Substitutions in a minibinder against an MBL fold metallo-hydrolase

The surface covered by the binder is a patch of helix, strand and loop, with nonpolar side chains set among charged ones. It belongs to the target, an MBL fold metallo-hydrolase from Eubacteriales, and the sequence shown may be one domain of that protein.

Target sequence: MLNLFCKETENIYRLRVPFENIYTSVFLIISGKGAILVDCATTPKDVDEVISPALKALGFSLKGLRGLVLTHRHGDHAGGLSRILELAPDIEIITDIRTLFDGVCTYPLAGHTEDSIGILDERTNTLISGDGLQGAGVDKYRCYTKTPERYLETLKRIKNDERIENILFSHAYEPWNRDSVHGRKSVLDCLEDCKKYVTERKKQ

Starting binder, 79 residues: MRRSSSDSRYFRNIVKLLRDLLDGDYDDGDDDVLFLFTLMAVFFRFLAARGDDDFDDDDRELIREVFELMAEALERMRQ

Modelled complex:
């Protein structure tokens, strides 16, 4: 199966890399000042056989990237890191909150993991959320969070941040089978679903 | 003698990633353990491909810091 980067916005592309019986998304964010890769899939083989060819098809290379953002350290997001560091040993690895390009910054998403981050692209009002935000906040393990109170703080921050009008998730889990939500109402509905799931899990 | 700011960035990337790991909740972590071993593997291959005279004093200091952080991370894993 040949995977290509698919356009999500004028400046953001998504690559769906197979992982178990679903996929994990790798994103590419483009500016006039370069391109940044977001996450790196599961294996060195994914880098060689999926990520690198998809970059080349879009006119980029690993060595030509401005940097790599890791949303968090889970294996399906950071598993290709060793191969990327072999092929592009001087790539900048980004795990902290900072400006990436004018109007594009990493964004705090503590909850799924304590140090999870996403990316807010203000140019298109779009949040790349990693694993921290799903429609109902569900992965195959029913919306794992180690820190439910921190997760609820994150949901409140997003709710109050009117710049966020679209969310691109890393996965499309059942029952919603979606990897994005669009429009402020859909964002707020998603946040409420996540909040309900976390508070119900916390009682268990 | 080779001199490359890209080697310094490589080591600073490894230091940064190890510090991120140690600042987090390490003890949850099947994924954090895998991440640590992935960093160790890539770092040791990087060093094995190079000789002592490939590194300046700044590189050697960063390499020493990487070893110290790896030892700390392994010690936390044992607890």
């Amino acid at each position: 199966m040949l995977n290509l980067f698919c356009k999500e916005t004028e400046n953001i592309y998504r690559l769906r890399v197979p992982f178990e019986n679903i996929y994990t998304s790798v994103f590419l964010i483009i500016s006039g000042k370069g391109a940044i890769l977001v996450d790196c899939a599961t294996t060195p083989k994914d880098v060689d056989e999926v990520i690198s060819p998809a970059l080349k098809a879009l006119g980029f290379s690993l060595k030509g990237l401005r940097g790599l953002v890791l949303t968090h350290r889970h294996g399906d997001h950071a598993g290709g890191l060793s191969r990327i560091l072999e092929l592009a040993p001087d790539i900048e690895i980004i795990t902290d909150i900072r400006t990436l390009f004018d109007g594009v910054c990493t964004y705090p998403l503590a909850g799924h993991t304590e140090d999870s981050i996403g990316i807010l692209d203000e140019r298109t009002n779009t949040l790349i959320s990693g694993d921290g935000l799903q429609g109902a906040g569900v992965d195959k393990y029913r919306c794992y969070t180690k820190t439910p109170e921190r997760y609820l703080e994150t949901l409140k921050r997003i709710k109050n941040d009117e710049r966020i009008e679209n969310i691109l998730f890393s996965h499309a889990y059942e029952p919603w089978n979606r990897d994005s939500v669009h429009g402020r109402k859909s964002v707020l509905d998603c946040l409420e679903d996540c909040k309900k799931y976390v508070t119900e899990r916390k009682k268990q | 003698m080779r001199r490359s700011s890209s080697d310094s960035r490589y080591f600073r990337n490894i230091v940064k990633l190890l510090r991120d790991l140690l600042d987090g909740d390490y003890d949850d972590g099947d994924d954090d353990v895998l991440f640590l071993f992935t960093l160790m593997a890539v770092f040791f291959r990087f060093l094995a491909a190079r000789g002592d005279d490939d590194f300046d004093d700044d590189d050697r200091e960063l390499i020493r810091e990487v070893f110290e952080l790896m030892a700390e991370a392994l010690e936390r894993m044992r607890q």

Nothing was measured in these trials, and every structure and outcome came from computational prediction. At the start, binder helix 1 ran along target residues P89 to R98, while helix 2 lay against the target's R73, H74 and the helix carrying A78, L81, S82 and L85. Substitutions always refer to the binder, and each candidate was made from the best design so far and compared with it.

The first candidate, D25R+F35W, ranked worse. In the binder loop between the helices, R25 formed a salt bridge with target E114 but also came near the like-charged R150. On helix 2, W35 kept the phenylalanine's contacts with target R73, A78 and L81 and added L70. Binder L21 and D31 lost touch with R73 and H74, so the larger ring may have displaced its neighbours.

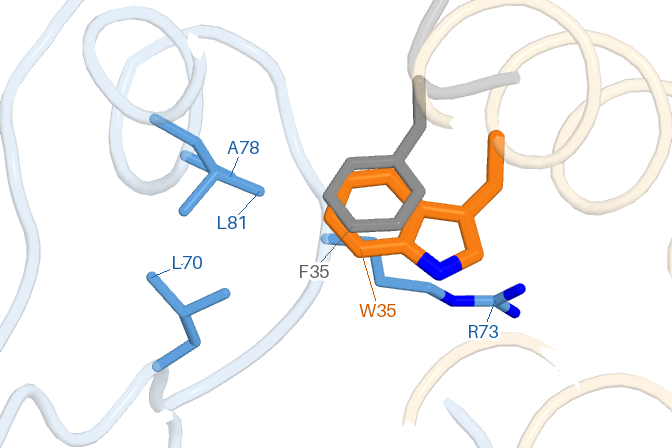
F35W beside target L70, R73, A78 and L81, with the old side chain gray, the new one orange and target residues blue. In every panel, a dashed line is a polar contact in that particular model; only those that persist from model to model count as bonds in the text.

D28Y+V42K also ranked worse than the start. Loop residue D28 had grazed target Y144 and K146, and tyrosine found no lasting partner. On helix 2, K42 gained a salt bridge with target E86 but gave up the valine's contact with L85, possibly a poor trade for nonpolar packing.

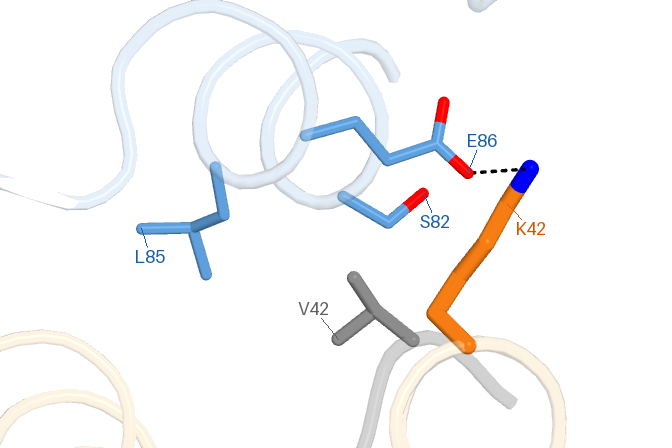
V42K with target S82, L85 and E86.

With K16L+L17Q, both on helix 1, the design ranked far worse, and the model could not place the binder reliably. K16 had made a hydrogen bond to target T95 and a salt bridge with D96, while L17 rested on I93. The pair put a nonpolar side chain in a polar site and a polar one in a nonpolar site, and either mismatch could have been responsible.

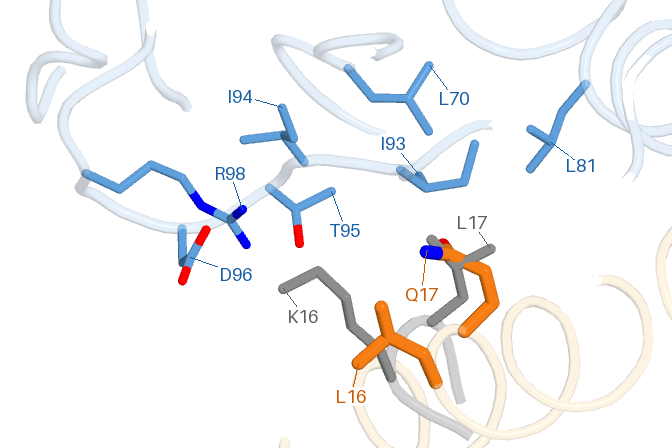
K16L and L17Q among target L81, I93, T95, D96 and R98.

R9Y+T38Y ranked far worse too. Y9 on helix 1 still touched target D90 and added E92, and Y38 on helix 2 met S82 as the threonine had. These contacts did not explain the drop, although a bulky ring at 38 might hold the helix away from the target.

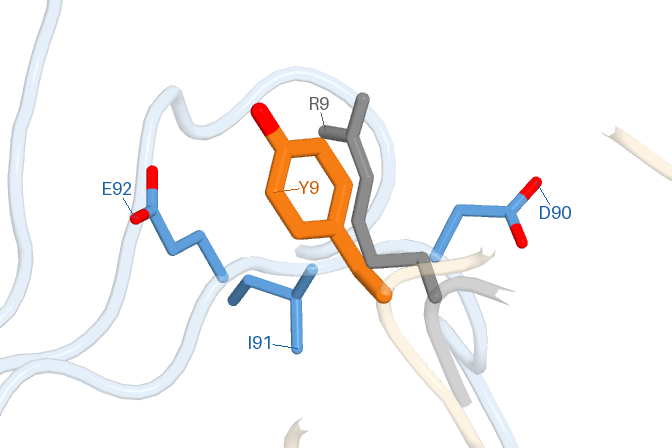
R9Y next to target D90, I91 and E92.

Y10R+D25E left the ranking about the same. R10 on helix 1 replaced the tyrosine against target P89. In the loop, E25 made a backbone hydrogen bond to target E114 while bringing the acidic side chains close, effects that may have offset each other. The starting design was kept.

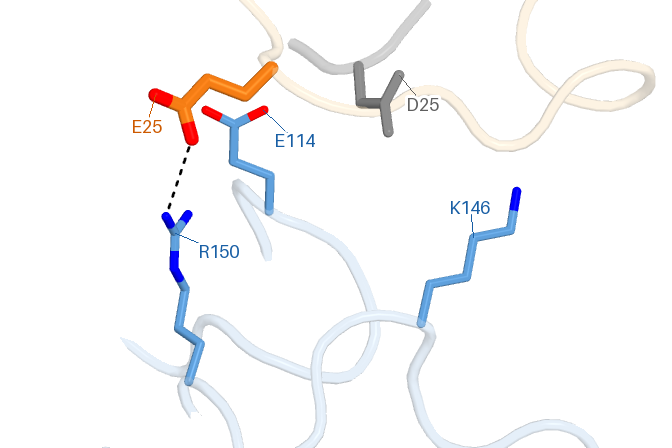
D25E near target E114, K146 and R150.

The conservative helix 1 set S6T+R9K+D20E ranked far worse. T6 only brushed target D90, where serine had made firmer contact, while K9 stayed against D90 and E20 kept the hydrogen bond to T95. Binder K16 lost its links to target I94, T95 and D96 and bonded to the I93 backbone instead. That shift may have mattered, but it could not be traced to one substitution.

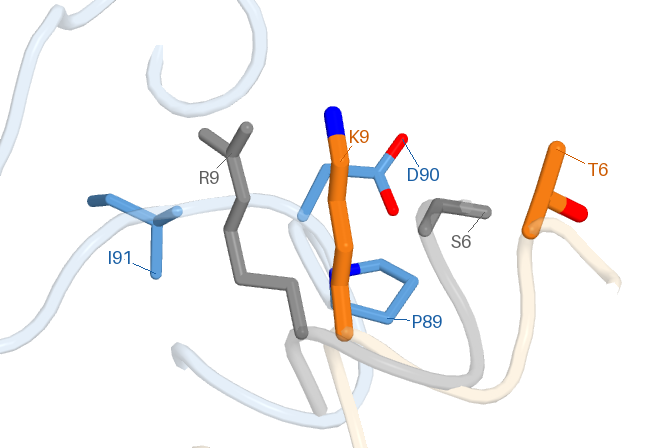
S6T and R9K beside target P89, D90 and I91.

S6A+D20E+L39W ranked far worse and gave no dependable bound structure. On helix 1, S6 had touched target D90 and D20 had bonded to T95. L39 on helix 2 had hardly reached target L81, so tryptophan there could have disturbed the binder's own packing, though this was not tested alone.

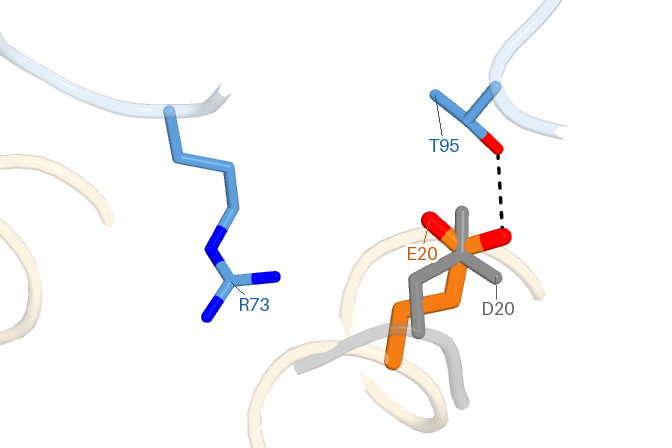
D20E with target R73 and T95.

S6T+F35Y+T38G ranked better and became the best design so far. T6 on helix 1 now lay against target P89 as well as D90. On helix 2, Y35 kept the ring against R73, A78 and L81, and G38 left only a glancing contact with S82. Removing a side chain may have let the helix settle, which would fit the earlier result with T38Y, but the credit belonged to the set. The gain came despite the loss of binder K16's salt bridge with target D96.

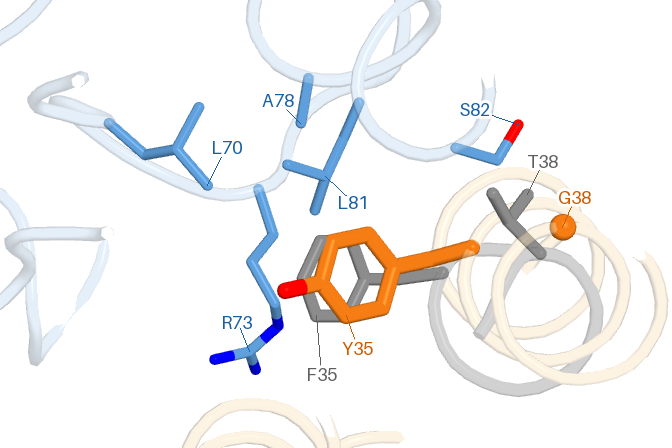
F35Y and T38G facing target R73, A78, L81 and S82.

The ranking hardly moved with T6R+R9K+Y35F, which was not kept. On helix 1, R6 and K9 both touched target D90, although position 6 lost P89. F35 on helix 2 had the same partners as the tyrosine, suggesting that the ring mattered more than its hydroxyl.

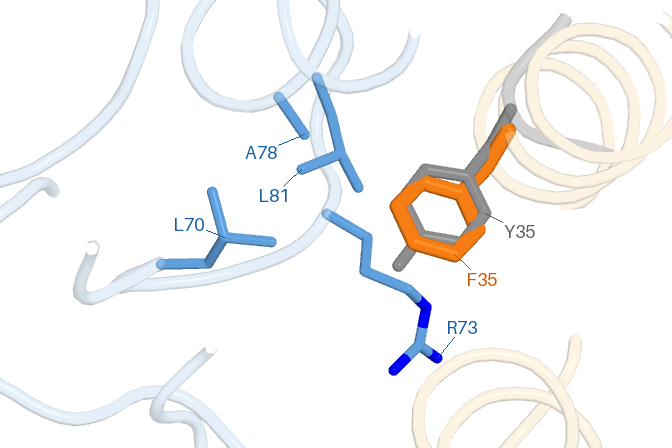
Y35F against target L70, R73, A78 and L81.

L17W+R45M ranked far worse, with the binder's placement left uncertain. L17 on helix 1 had fitted against target L81 and I93, a space that may be too small for tryptophan. Methionine at 45 on helix 2 also removed the charge that had paired with target E86.

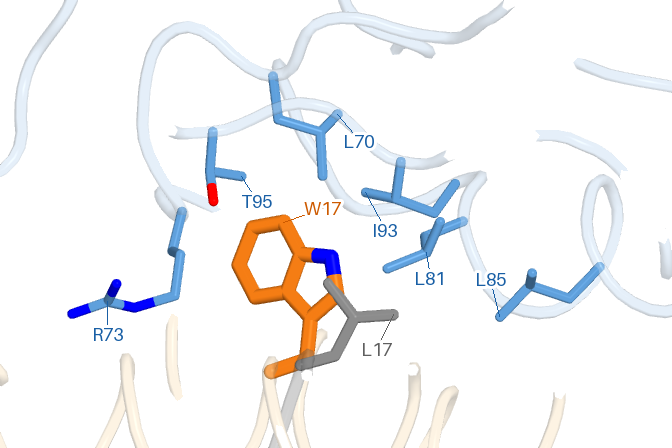
L17W among target L70, L81, L85 and I93.

K16Y+D20N+V42Q likewise ranked far worse. On helix 1, Y16 touched target I93, and both it and N20 hydrogen bonded to T95. Q42 on helix 2 stayed against S82 and E86, while binder R45 lost its salt bridge with E86. With most contacts surviving, the cause was unclear, though the cost of partly burying a polar amide at 42 was one possibility.

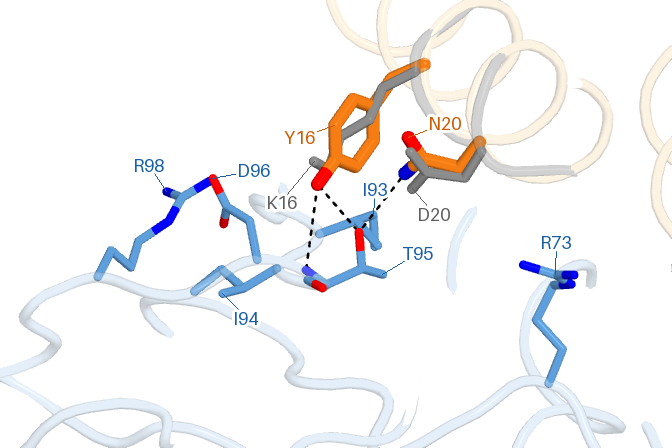
K16Y and D20N near target I93, T95, D96 and R98.

The loop pair G24S+Y26D ranked better and was carried forward. Neither original residue had held a stable contact with the target. S24 now hydrogen bonded to target R73, and D26 lay against T113 and E114 and bonded to the E114 backbone. Binder D28 also gained a hydrogen bond to target H74. Anchoring the loop with short polar side chains apparently outweighed both the nearness of D25 and D26 to acidic E114 and the loss of R73 contacts by binder L21 and D32.

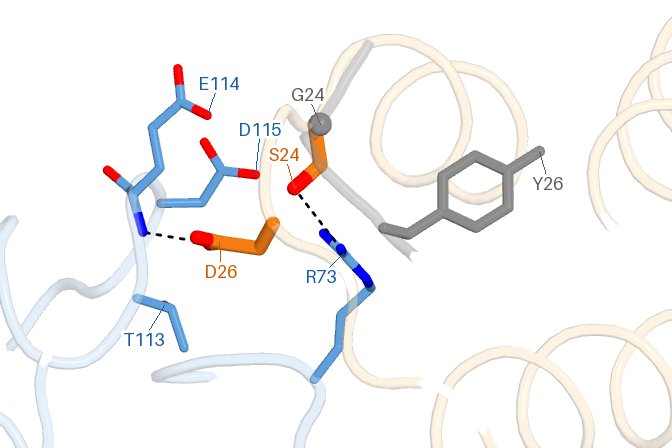
G24S and Y26D with target R73, T113, E114 and D115, the old binder laid onto the new pose.

R9I+Y10F, on helix 1, ranked better again and became the best design so far. I9 stayed against target D90 without the arginine's hydrogen bond to its backbone, and F10 kept P89 but no longer reached L85. Binder F46 moved onto P89, and K16 lay closer against T95. A more nonpolar surface around the target proline may have helped, and the loss of binder R45's salt bridge with E86 did not prevent the gain.

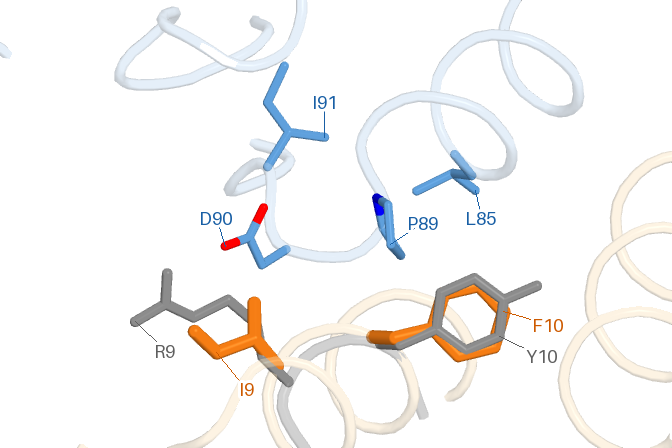
R9I and Y10F beside target L85, P89, D90 and I91.

L17I+V42M ranked worse. On helix 1, I17 kept target L81 but exchanged I93 for L85. M42 on helix 2 had the same partners as valine, namely S82, L85 and E86. Binder R45 regained its salt bridge, but F46 left P89. Both substitutions kept the sites nonpolar, so side-chain shape probably mattered.

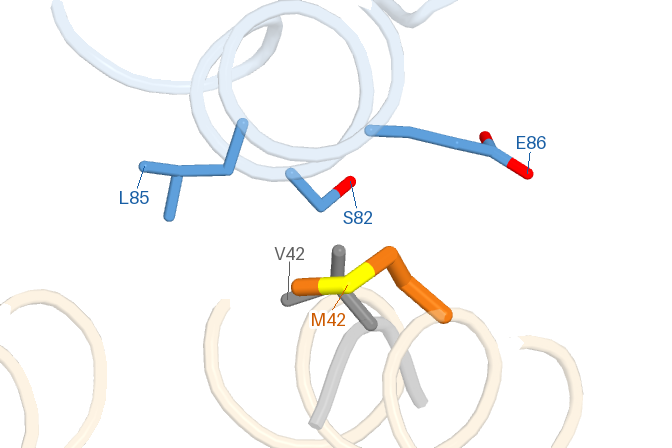
V42M against target S82, L85 and E86.

For L17F+D26E the ranking was far worse. F17 on helix 1 added target L70 to L81 and I93, and E26 in the loop kept the bond to the E114 backbone, with its charge close to that side chain. Binder N13 lost contact with I93, and D28 no longer lay against H74. The larger side chains may have pushed these neighbours out of place.

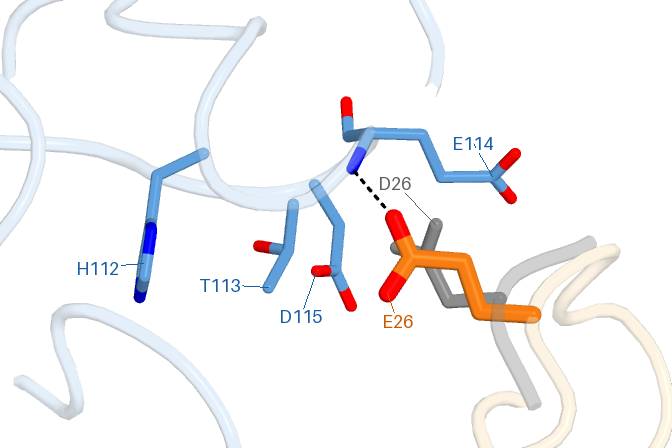
D26E beside target H112, T113, E114 and D115.

D25Q+D26T ranked about level and was not adopted. Both new loop residues touched target E114 and formed backbone hydrogen bonds with it, while position 26 lost T113. Removing negative charges near target E114 and D115 brought no net gain, which suggested that the repulsion had cost little.

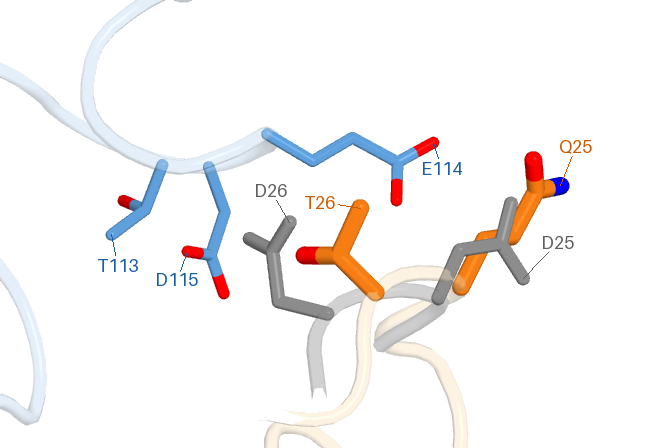
D25Q and D26T with target T113, E114 and D115.

D20E+D31Q+Y35F made no clear difference to the ranking and was set aside. E20 on helix 1 kept the hydrogen bond to target T95. On helix 2, Q31 kept the bond to the G75 backbone and added contact with H74, while F35 matched the tyrosine's contacts. D20E was tolerated here, so it was unlikely to be the whole cause of the earlier large drops.

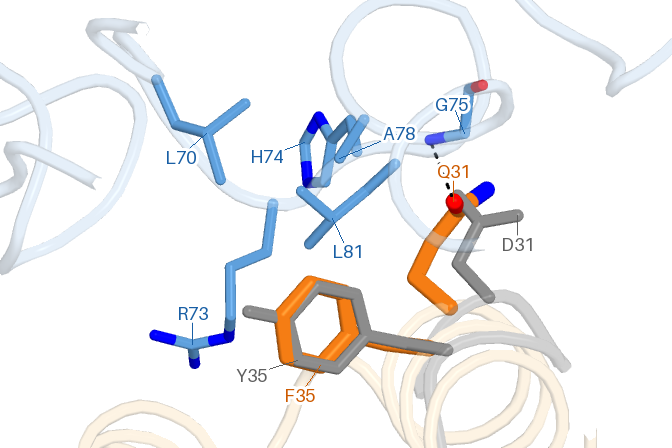
D31Q and Y35F near target R73, H74, G75, A78 and L81.

The best design overall carried S6T+R9I+Y10F+G24S+Y26D+F35Y+T38G. It ranked far better than the start, and its interface was predicted with confidence.

Final binder: MRRSSTDSIFFRNIVKLLRDLLDSDDDDGDDDVLYLFGLMAVFFRFLAARGDDDFDDDDRELIREVFELMAEALERMRQ

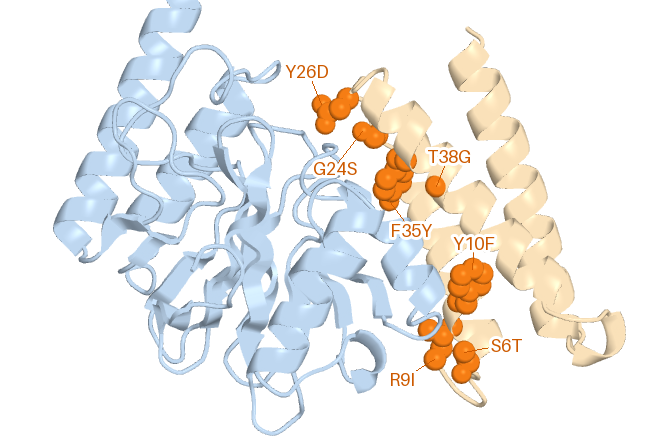
The final complex, with the target pale blue, the binder pale orange and side chains that differ from the start shown as orange spheres.

The predictions favored a closely fitted nonpolar centre, with binder L17 against target L81 and I93, V42 against S82, L85 and E86, and phenylalanine or tyrosine at 35 across R73, A78 and L81. They also favored minimal bulk at 38 and a mostly nonpolar group of binder T6, I9, F10 and F46 around target P89 and D90. Polar binder residues held the rest: N13 bonded to the I91 backbone, K16 and D20 to T95, D31 to the G75 backbone, and D32 paired with R73. In the binder loop, short polar side chains at 24, 26 and 28 suited target R73, the E114 backbone and H74.

The changes to avoid, by these predictions, were replacing K16, L17 or V42 and placing tryptophan at 35 or 39 or tyrosine at 38. Each was tried only alongside other substitutions, so these cautions remain inferences. An added salt bridge or a wider set of contacts was not enough to improve predicted binding when the existing fit was disturbed.